# Mutating a nanobody against ribonuclease VapC

The target was VapC, a ribonuclease of bacterial toxin–antitoxin systems. Its site was a mostly helical surface, where leucine and phenylalanine side chains lay among serines and charged residues, chiefly glutamates.

Target sequence: MCKRREEGPEKVILVDTDVLIWVLRGREDIVRRFEEALEEKEGFVFITPVQEAEIFAGARKGEESLINSFLSSLKNIPIDSESGSRAGEYLAKYGKSHGTTLADAFVAAVASVNGLKLWTLNRKHFPMLKREDFFS

Starting nanobody: QVQLVQSGGGLVQAGGSLRLSCAASVRIPSGYLLGWYRQAPGKQRELVADIFLRRLTNYADSGKGRFTISRDNAKNTVYLQMNRLKPEDTAVYYCHAGRYDDPEADAWGQGTQVTVSS

Computed backbone of the complex, before any changes:
Amino acid sequence: MCKRREEGPEKVILVDTDVLIWVLRGREDIVRRFEEALEEKEGFVFITPVQEAEIFAGARKGEESLINSFLSSLKNIPIDSESGSRAGEYLAKYGKSHGTTLADAFVAAVASVNGLKLWTLNRKHFPMLKREDFFS
Amino acid sequence: QVQLVQSGGGLVQAGGSLRLSCAASVRIPSGYLLGWYRQAPGKQRELVADIFLRRLTNYADSGKGRFTISRDNAKNTVYLQMNRLKPEDTAVYYCHAGRYDDPEADAWGQGTQVTVSS
């Protein structure tokens, strides 16, 4: 994938679980921003199996169909060996000092390996990422 | 609580088309999943199509390529356009609205019969 310096990084994003939950809950400012990202001409909105796992883990009875409909309509990046190695590096460096979880490490790894900006409401969970690595 | 009122069913010959409508009693907030289900006699209710936000849609294989779900937010209405209808599409069709983490948001329309004659 070729990234464009003038348009690319802000348009190709990875969305963290906390943002996805607010989209599901219909918070207007987040929904508007999310729809804008989906409609951006050269933009891409991604998730990973980590966000899927986290949302389903918190699902109530009868919510599975709604969650499936939402998540299956989004692009999902598989977690590969390179992301696994990078997540391991993040855990070794930040696991004890910052309480970085395996889930956060994988999300950060997928974002880093694929050159994606991360959209999250909790940047403190991602000490391995720099300010420019986040979607604002 | 949202109340859903359906219209647009009826009898149609195979190969024909119908448009089902489902009007909500109030404006439907963001975050609602809107959809159509159907139930034939002796069968379980099954998803036909749903829509989240403006354009995030899913279709069951049985109607994919023939059915289109859409919504008109100004009219608080969701539609199911059904083309090239087959006798196998004969069922009672129900519209549905639901919201994540809000079981009291769950609402069903009254149902409308669609009958496709061969």
């Amino acid at each position: 994938m070729c990234k464009r310096r003038e348009e690319g990084p802000e348009k190709v994003i990875l969305v963290d679980t906390d943002v996805l939950i607010w989209v599901l809950r219909g918070r207007e400012d987040i929904v508007r921003r999310f729809e804008e990202a989906l409609e951006e001409k050269e933009g891409f909105v991604f998730i990973t199996p980590v966000q899927e796992a986290e949302i389903f883990a918190g699902a109530r009875k009868g919510e599975e169909s709604l969650i499936n409909s939402f998540l299956s309509s989004l692009k999902n990046i598989p977690i590969d060996s390179e992301s696994g190695s990078r997540a391991g590096e993040y855990l070794a460096k930040y696991g004890k000092s910052h309480g970085t979880t395996l889930a956060d490490a994988f999300v950060a790894a997928v974002a880093s390996v694929n050159g994606l900006k991360l959209w999250t409401l909790n940047r403190k969970h991602f000490p391995m990422l720099k300010r420019e690595d986040f979607f604002s | 609580q949202v109340q859903l009122v359906q219209s647009g069913g009826g009898l149609v010959q195979a190969g024909g088309s119908l448009r089902l409508s489902c009007a909500a009693s109030v404006r439907i907030p963001s975050g609602y999943l809107l959809g159509w289900y159907r139930q034939a006699p002796g069968k379980q209710r099954e998803l036909v199509a749903d829509i989240f936000l403006r354009r995030l849609t899913n279709y069951a294989d049985s109607g994919k390529g023939r059915f289109t779900i859409s919504r008109d937010n100004a009219k608080n209405t969701v539609y199911l356009q059904m083309n090239r209808l087959k006798p196998e599409d004969t069922a009672v069709y129900y519209c549905h609205a639901g919201r994540y983490d809000d079981p009291e948001a769950d609402a069903w329309g009254q149902g409308t019969q669609v009958t496709v004659s061969s």

All structures and effects described here came from prediction, and none was measured. Residues are numbered sequentially along each chain, without an antibody numbering scheme.

The starting nanobody touched the site through all three binding loops, CDR1, CDR2 and CDR3. Each candidate was made from, and compared with, the incumbent, meaning the best design so far.

## Y100F and D101E

The CDR3 mutations Y100F and D101E were computed to be favorable, and the candidate became the incumbent. Phe100 kept tyrosine's contacts, including target Ile21, Leu24 and Ile67. Glu101 retained the salt bridge to target Arg25 and lost the one to Arg60, but its charge no longer sat close to Glu63. Reduced repulsion may have helped, although neither mutation was tested alone.

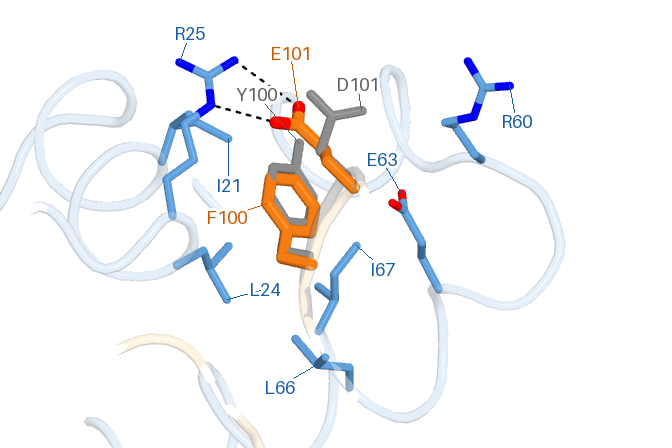
Y100F and D101E, with old side chains gray, new ones orange, and target residues, including Leu24, Arg25, Arg60 and Glu63, blue. The close-ups each come from a single predicted structure, whose polar contacts are dashed; the description keeps to bonds found in a majority of the models.

## G98A

G98A, in CDR3, came out ahead in the prediction and was kept. Both residues only grazed target Leu66, so contacts did not explain the gain. Alanine allows fewer backbone conformations than glycine and may have steadied the loop.

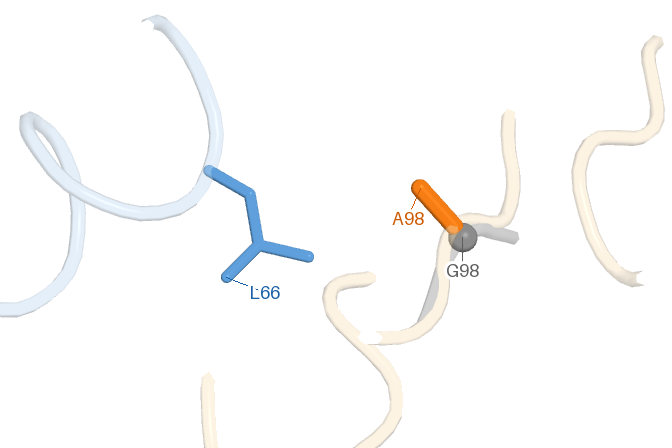
G98A beside target Leu66.

## G31N and R54K

Together, G31N and R54K were predicted to strengthen binding, and both were carried forward. In CDR1, where glycine had made little contact, Asn31 hydrogen-bonded to the backbone of target Leu24 and Arg25 and rested against Gly26. In CDR2, Lys54 kept the backbone hydrogen bond to target Glu35 but lost arginine's salt bridges to Glu35 and Glu39. The new hydrogen bonds plausibly outweighed that loss.

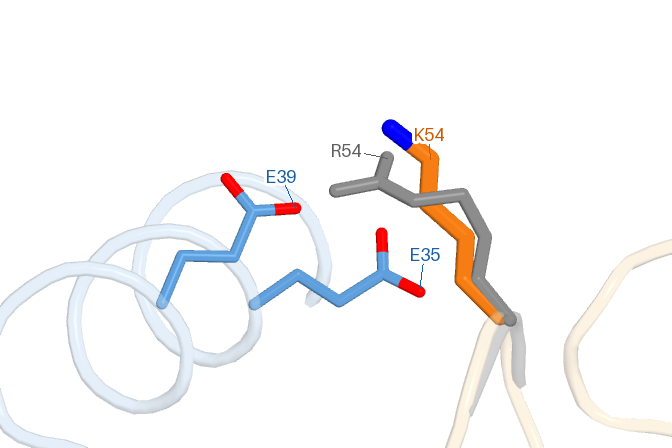
R54K with target Glu35 and Glu39.

## F52W

The CDR2 mutation F52W was computed to be unfavorable and was dropped. Phenylalanine had nestled against target Val23, Leu24 and Phe70. Tryptophan exchanged Val23 for Leu66 and hydrogen-bonded to Ser69, while binder Asn58 lost its bond to target Ser72 and gained one to Ser69. The larger ring probably disturbed the local fit.

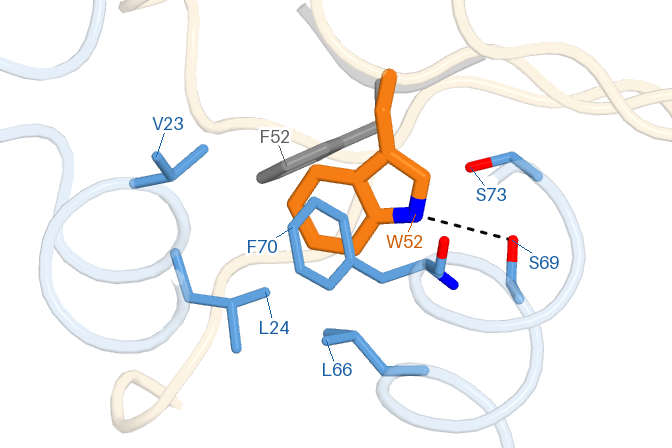
F52W among target Val23, Leu24, Leu66, Ser69 and Phe70.

## R99Q

R99Q left the prediction essentially unchanged, so the incumbent stayed. In the incumbent, this CDR3 arginine only brushed target Leu66, and glutamine did likewise. Binder Phe100 lost contact with target Ile21 at no evident cost.

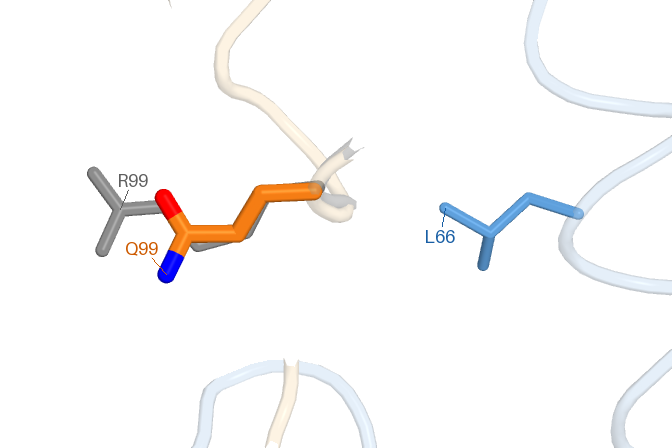
R99Q beside target Leu66.

## K54H and L56G

The candidate carrying K54H and L56G came out behind in the prediction and was discarded. His54 added a hydrogen bond to target Glu35. Further along CDR2, however, glycine gave up leucine's packing against target Leu38, Phe70, Ser73 and Leu74. Uncovering this largely nonpolar patch was the likelier cause.

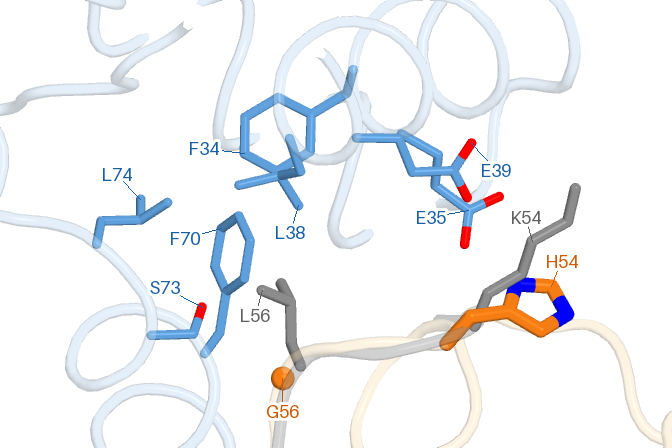
K54H and L56G with target Glu35, Leu38, Phe70, Ser73 and Leu74.

## R55H and R99F

Combining R55H with R99F was predicted to weaken binding, and neither was kept. The incumbent's Arg55, in CDR2, formed a salt bridge with target Glu42; histidine instead hydrogen-bonded to Glu39. Phe99 remained peripheral, but binder Asn31 lost its bond to target Arg25, and binder Phe100 its contact with Ile21. Any of these losses could have contributed.

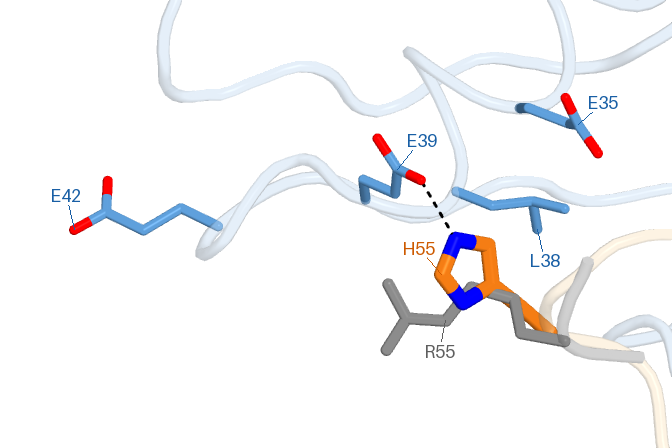
R55H with target Glu35, Leu38, Glu39 and Glu42.

## L53R and R55K

L53R and R55K, both in CDR2, were computed to be strongly unfavorable and were rejected. Arg53 gained a salt bridge to target Glu35 but abandoned leucine's contacts with Val23 and Phe34. Lys55 did not preserve the bridge to target Glu42, and binder Lys54 and Asn58 lost hydrogen bonds. A new charge pair apparently could not repay the lost packing and wider disruption.

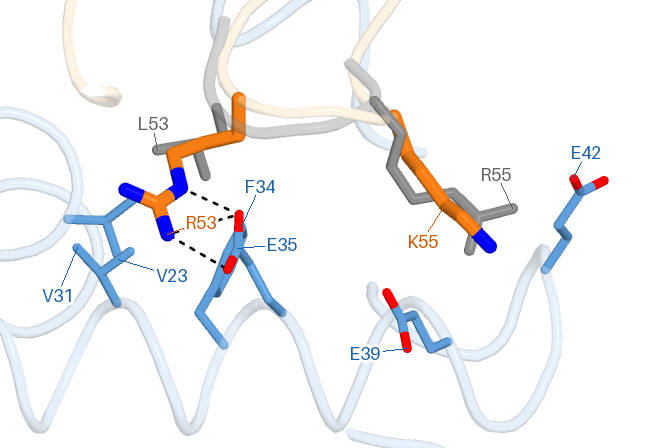
L53R and R55K with target Val23, Phe34, Glu35, Glu39 and Glu42.

## F52N and F100Y

With F52N and F100Y, the candidate came out far behind in the prediction, and the incumbent stood. Small, polar Asn52 lost target Val23 and Leu24 and scarcely reached Phe70. Tyr100 kept phenylalanine's contacts and added target Leu66, which pointed to the missing ring at binder position 52 as the probable cause.

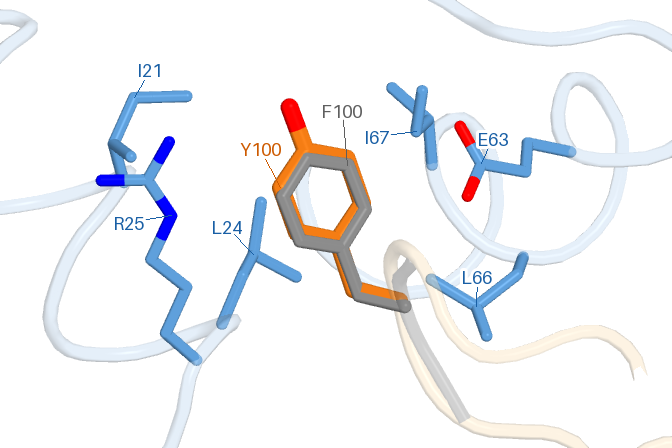
F100Y among target Ile21, Leu24, Arg25, Glu63, Leu66 and Ile67.

## L56Q and F100L

The pair L56Q and F100L was predicted to weaken binding and was set aside. Gln56 hydrogen-bonded to target Ser73 but no longer lay against Phe70 or Leu74. Leu100 gained target Leu66 while losing Ile21 and Arg25. Poorer nonpolar packing at either position could have been responsible.

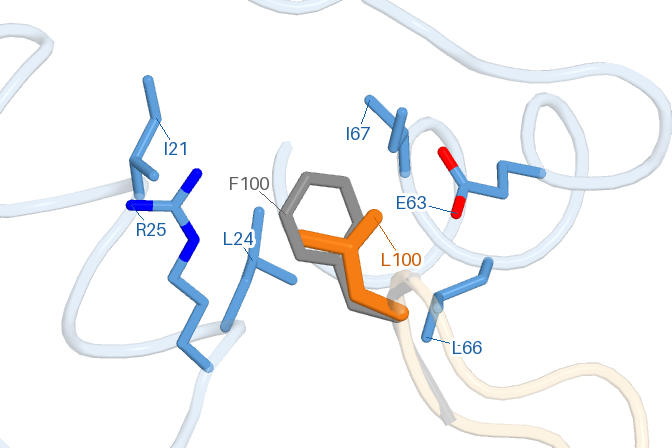
F100L with target Ile21, Leu24, Arg25, Leu66 and Ile67.

## N31G and D50N

N31G with D50N was computed to be unfavorable, leaving the incumbent in place. Asn50, in CDR2, preserved aspartate's hydrogen bond to target Ser69, whereas Gly31 lost the bonds to the target backbone. Contacts gained elsewhere did not compensate. This supported a role for binder Asn31, although removing the charge at position 50 may also have mattered.

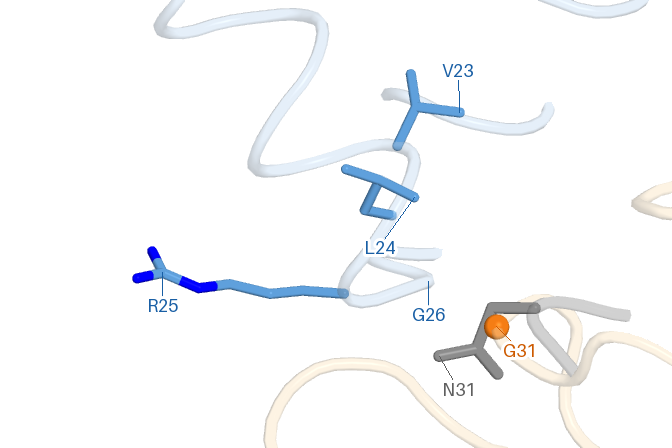
N31G beside target Val23, Leu24, Arg25 and Gly26.

## F52V and L56M

F52V and L56M together came out behind in the prediction and were not retained. Met56 covered leucine's patch and also reached target Phe34, but Val52 held only target Phe70. Valine, though hydrophobic, was probably too short to replace the ring.

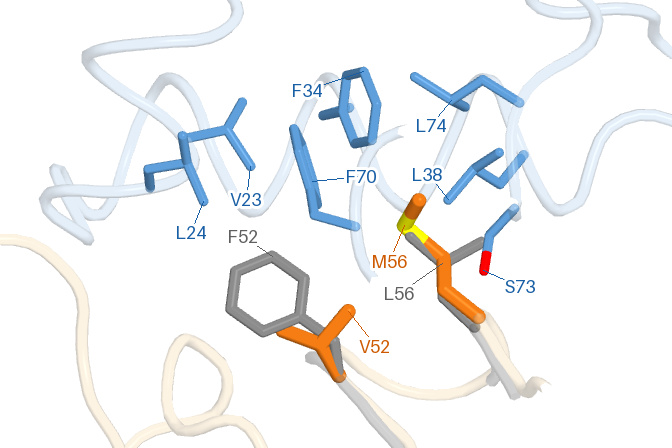
F52V and L56M with target Val23, Leu24, Phe34, Leu38 and Phe70.

## K54N and E101K

Introducing K54N and E101K was predicted to weaken binding, so the incumbent remained. Lys101 traded the salt bridge with target Arg25 for one with Glu63, bringing its positive charge near Arg60. Asn54 hydrogen-bonded to target Glu35 but lost lysine's packing and backbone bond there. Repulsion, a loosened CDR2, or both may have explained the result.

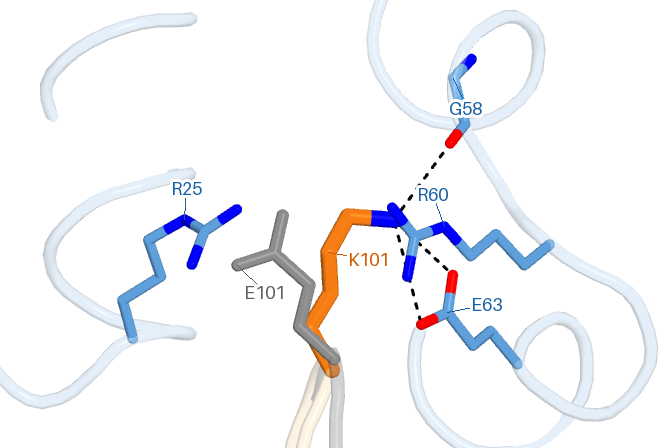
E101K with target Arg25, Gly58, Arg60 and Glu63.

## K54R and F100Y

The reversions K54R and F100Y were computed to be about neutral and were not adopted. Both residues made the same contacts as those they replaced. This suggested, without proving it, that the earlier gains owed more to D101E and G31N than to their partner mutations.

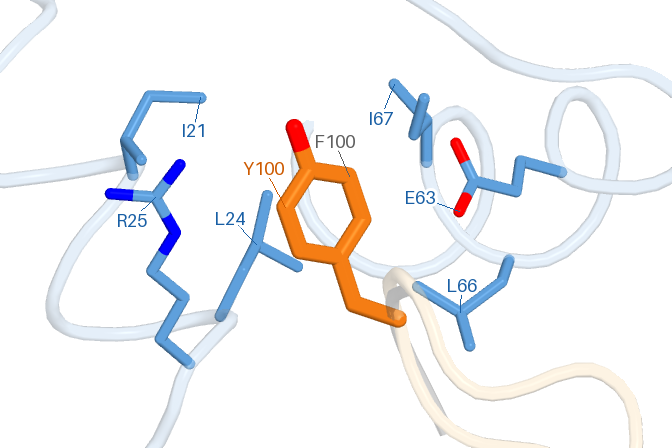
F100Y beside target Ile21, Leu24, Arg25, Glu63 and Ile67.

## S30D and R55T

S30D and R55T came out roughly level in the prediction, and the incumbent was kept. Asp30, in CDR1, sat near the like charge of target Glu35, and Thr55 lost the bridge to target Glu42. A new salt bridge from binder Lys54 to Glu35 may have compensated. Binder Arg55 thus appeared replaceable in this setting.

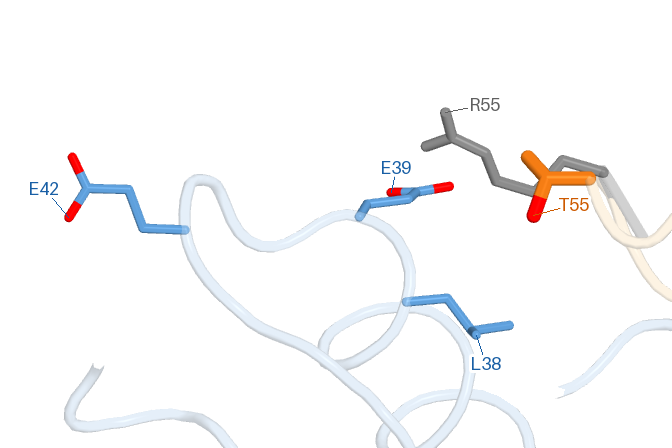
R55T with target Leu38, Glu39 and Glu42.

## S30L and R99G

Pairing S30L with R99G made little predicted difference, and neither was carried forward. Before and after, binder position 30 only skimmed target Val31, and position 99 target Leu66. Both side chains seemed too peripheral to matter much.

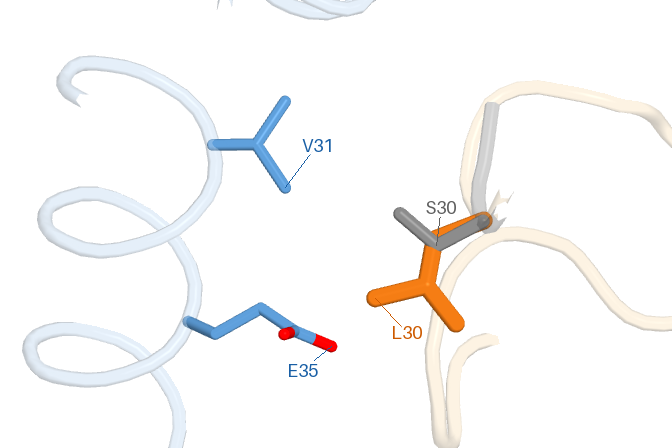
S30L near target Val31 and Glu35.

## L56M and A98V

L56M and A98V left predicted binding about the same and did not displace the incumbent. Met56 gained target Phe34 and lost Ser73 while keeping Leu38, Phe70 and Leu74. Binder Val98 made only glancing contacts. Methionine appeared to be an adequate substitute for leucine.

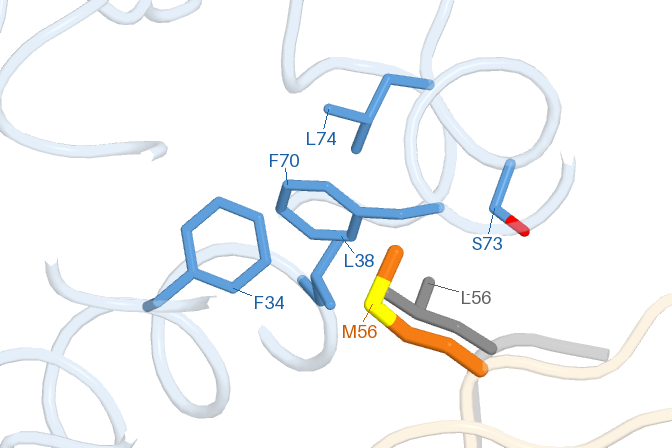
L56M among target Phe34, Leu38, Phe70, Ser73 and Leu74.

## G31N, R54K, G98A, Y100F and D101E together

The best design overall carried these five mutations and came out far ahead of the starting nanobody in the prediction, with a confidently modelled interface.

Final nanobody: QVQLVQSGGGLVQAGGSLRLSCAASVRIPSNYLLGWYRQAPGKQRELVADIFLKRLTNYADSGKGRFTISRDNAKNTVYLQMNRLKPEDTAVYYCHAARFEDPEADAWGQGTQVTVSS

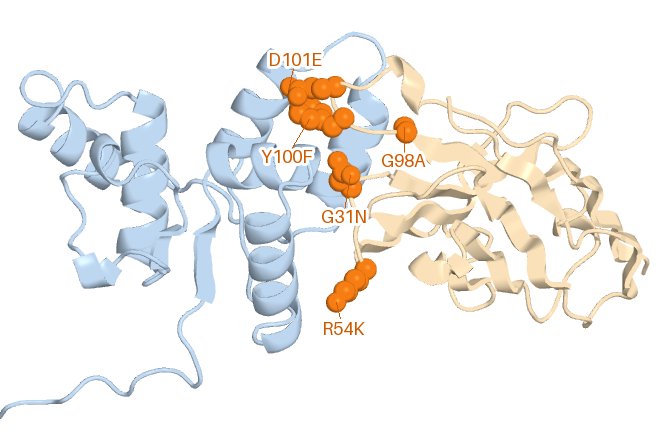
The final complex, with the target pale blue, the binder pale orange, and side chains that differ from the start as orange spheres.

Against this target, the predictions favored well-fitted hydrophobic side chains at the center of the interface. These were binder Phe52 against target Val23, Leu24 and Phe70; binder Leu53 against target Val23 and Phe34; leucine or methionine at binder position 56 over target Leu38, Phe70 and Leu74; and phenylalanine or tyrosine at binder position 100 against target Ile21, Leu24 and Ile67.

Around that center, they favored binder Asn31 bonding to the target backbone, binder Glu101 pairing with target Arg25, and alanine over glycine at binder position 98. Binder Asp50 and Asn58 supplied hydrogen bonds to target serines, position 54 accepted lysine or arginine, and positions 30 and 99 tolerated varied side chains.

Although most of the evidence came from paired mutations, the predictions argued against enlarging or shrinking binder Phe52, replacing the central leucines with glycine or with polar or charged residues, and placing a positive charge at position 101. New polar contacts did not appear to make up for lost hydrophobic packing.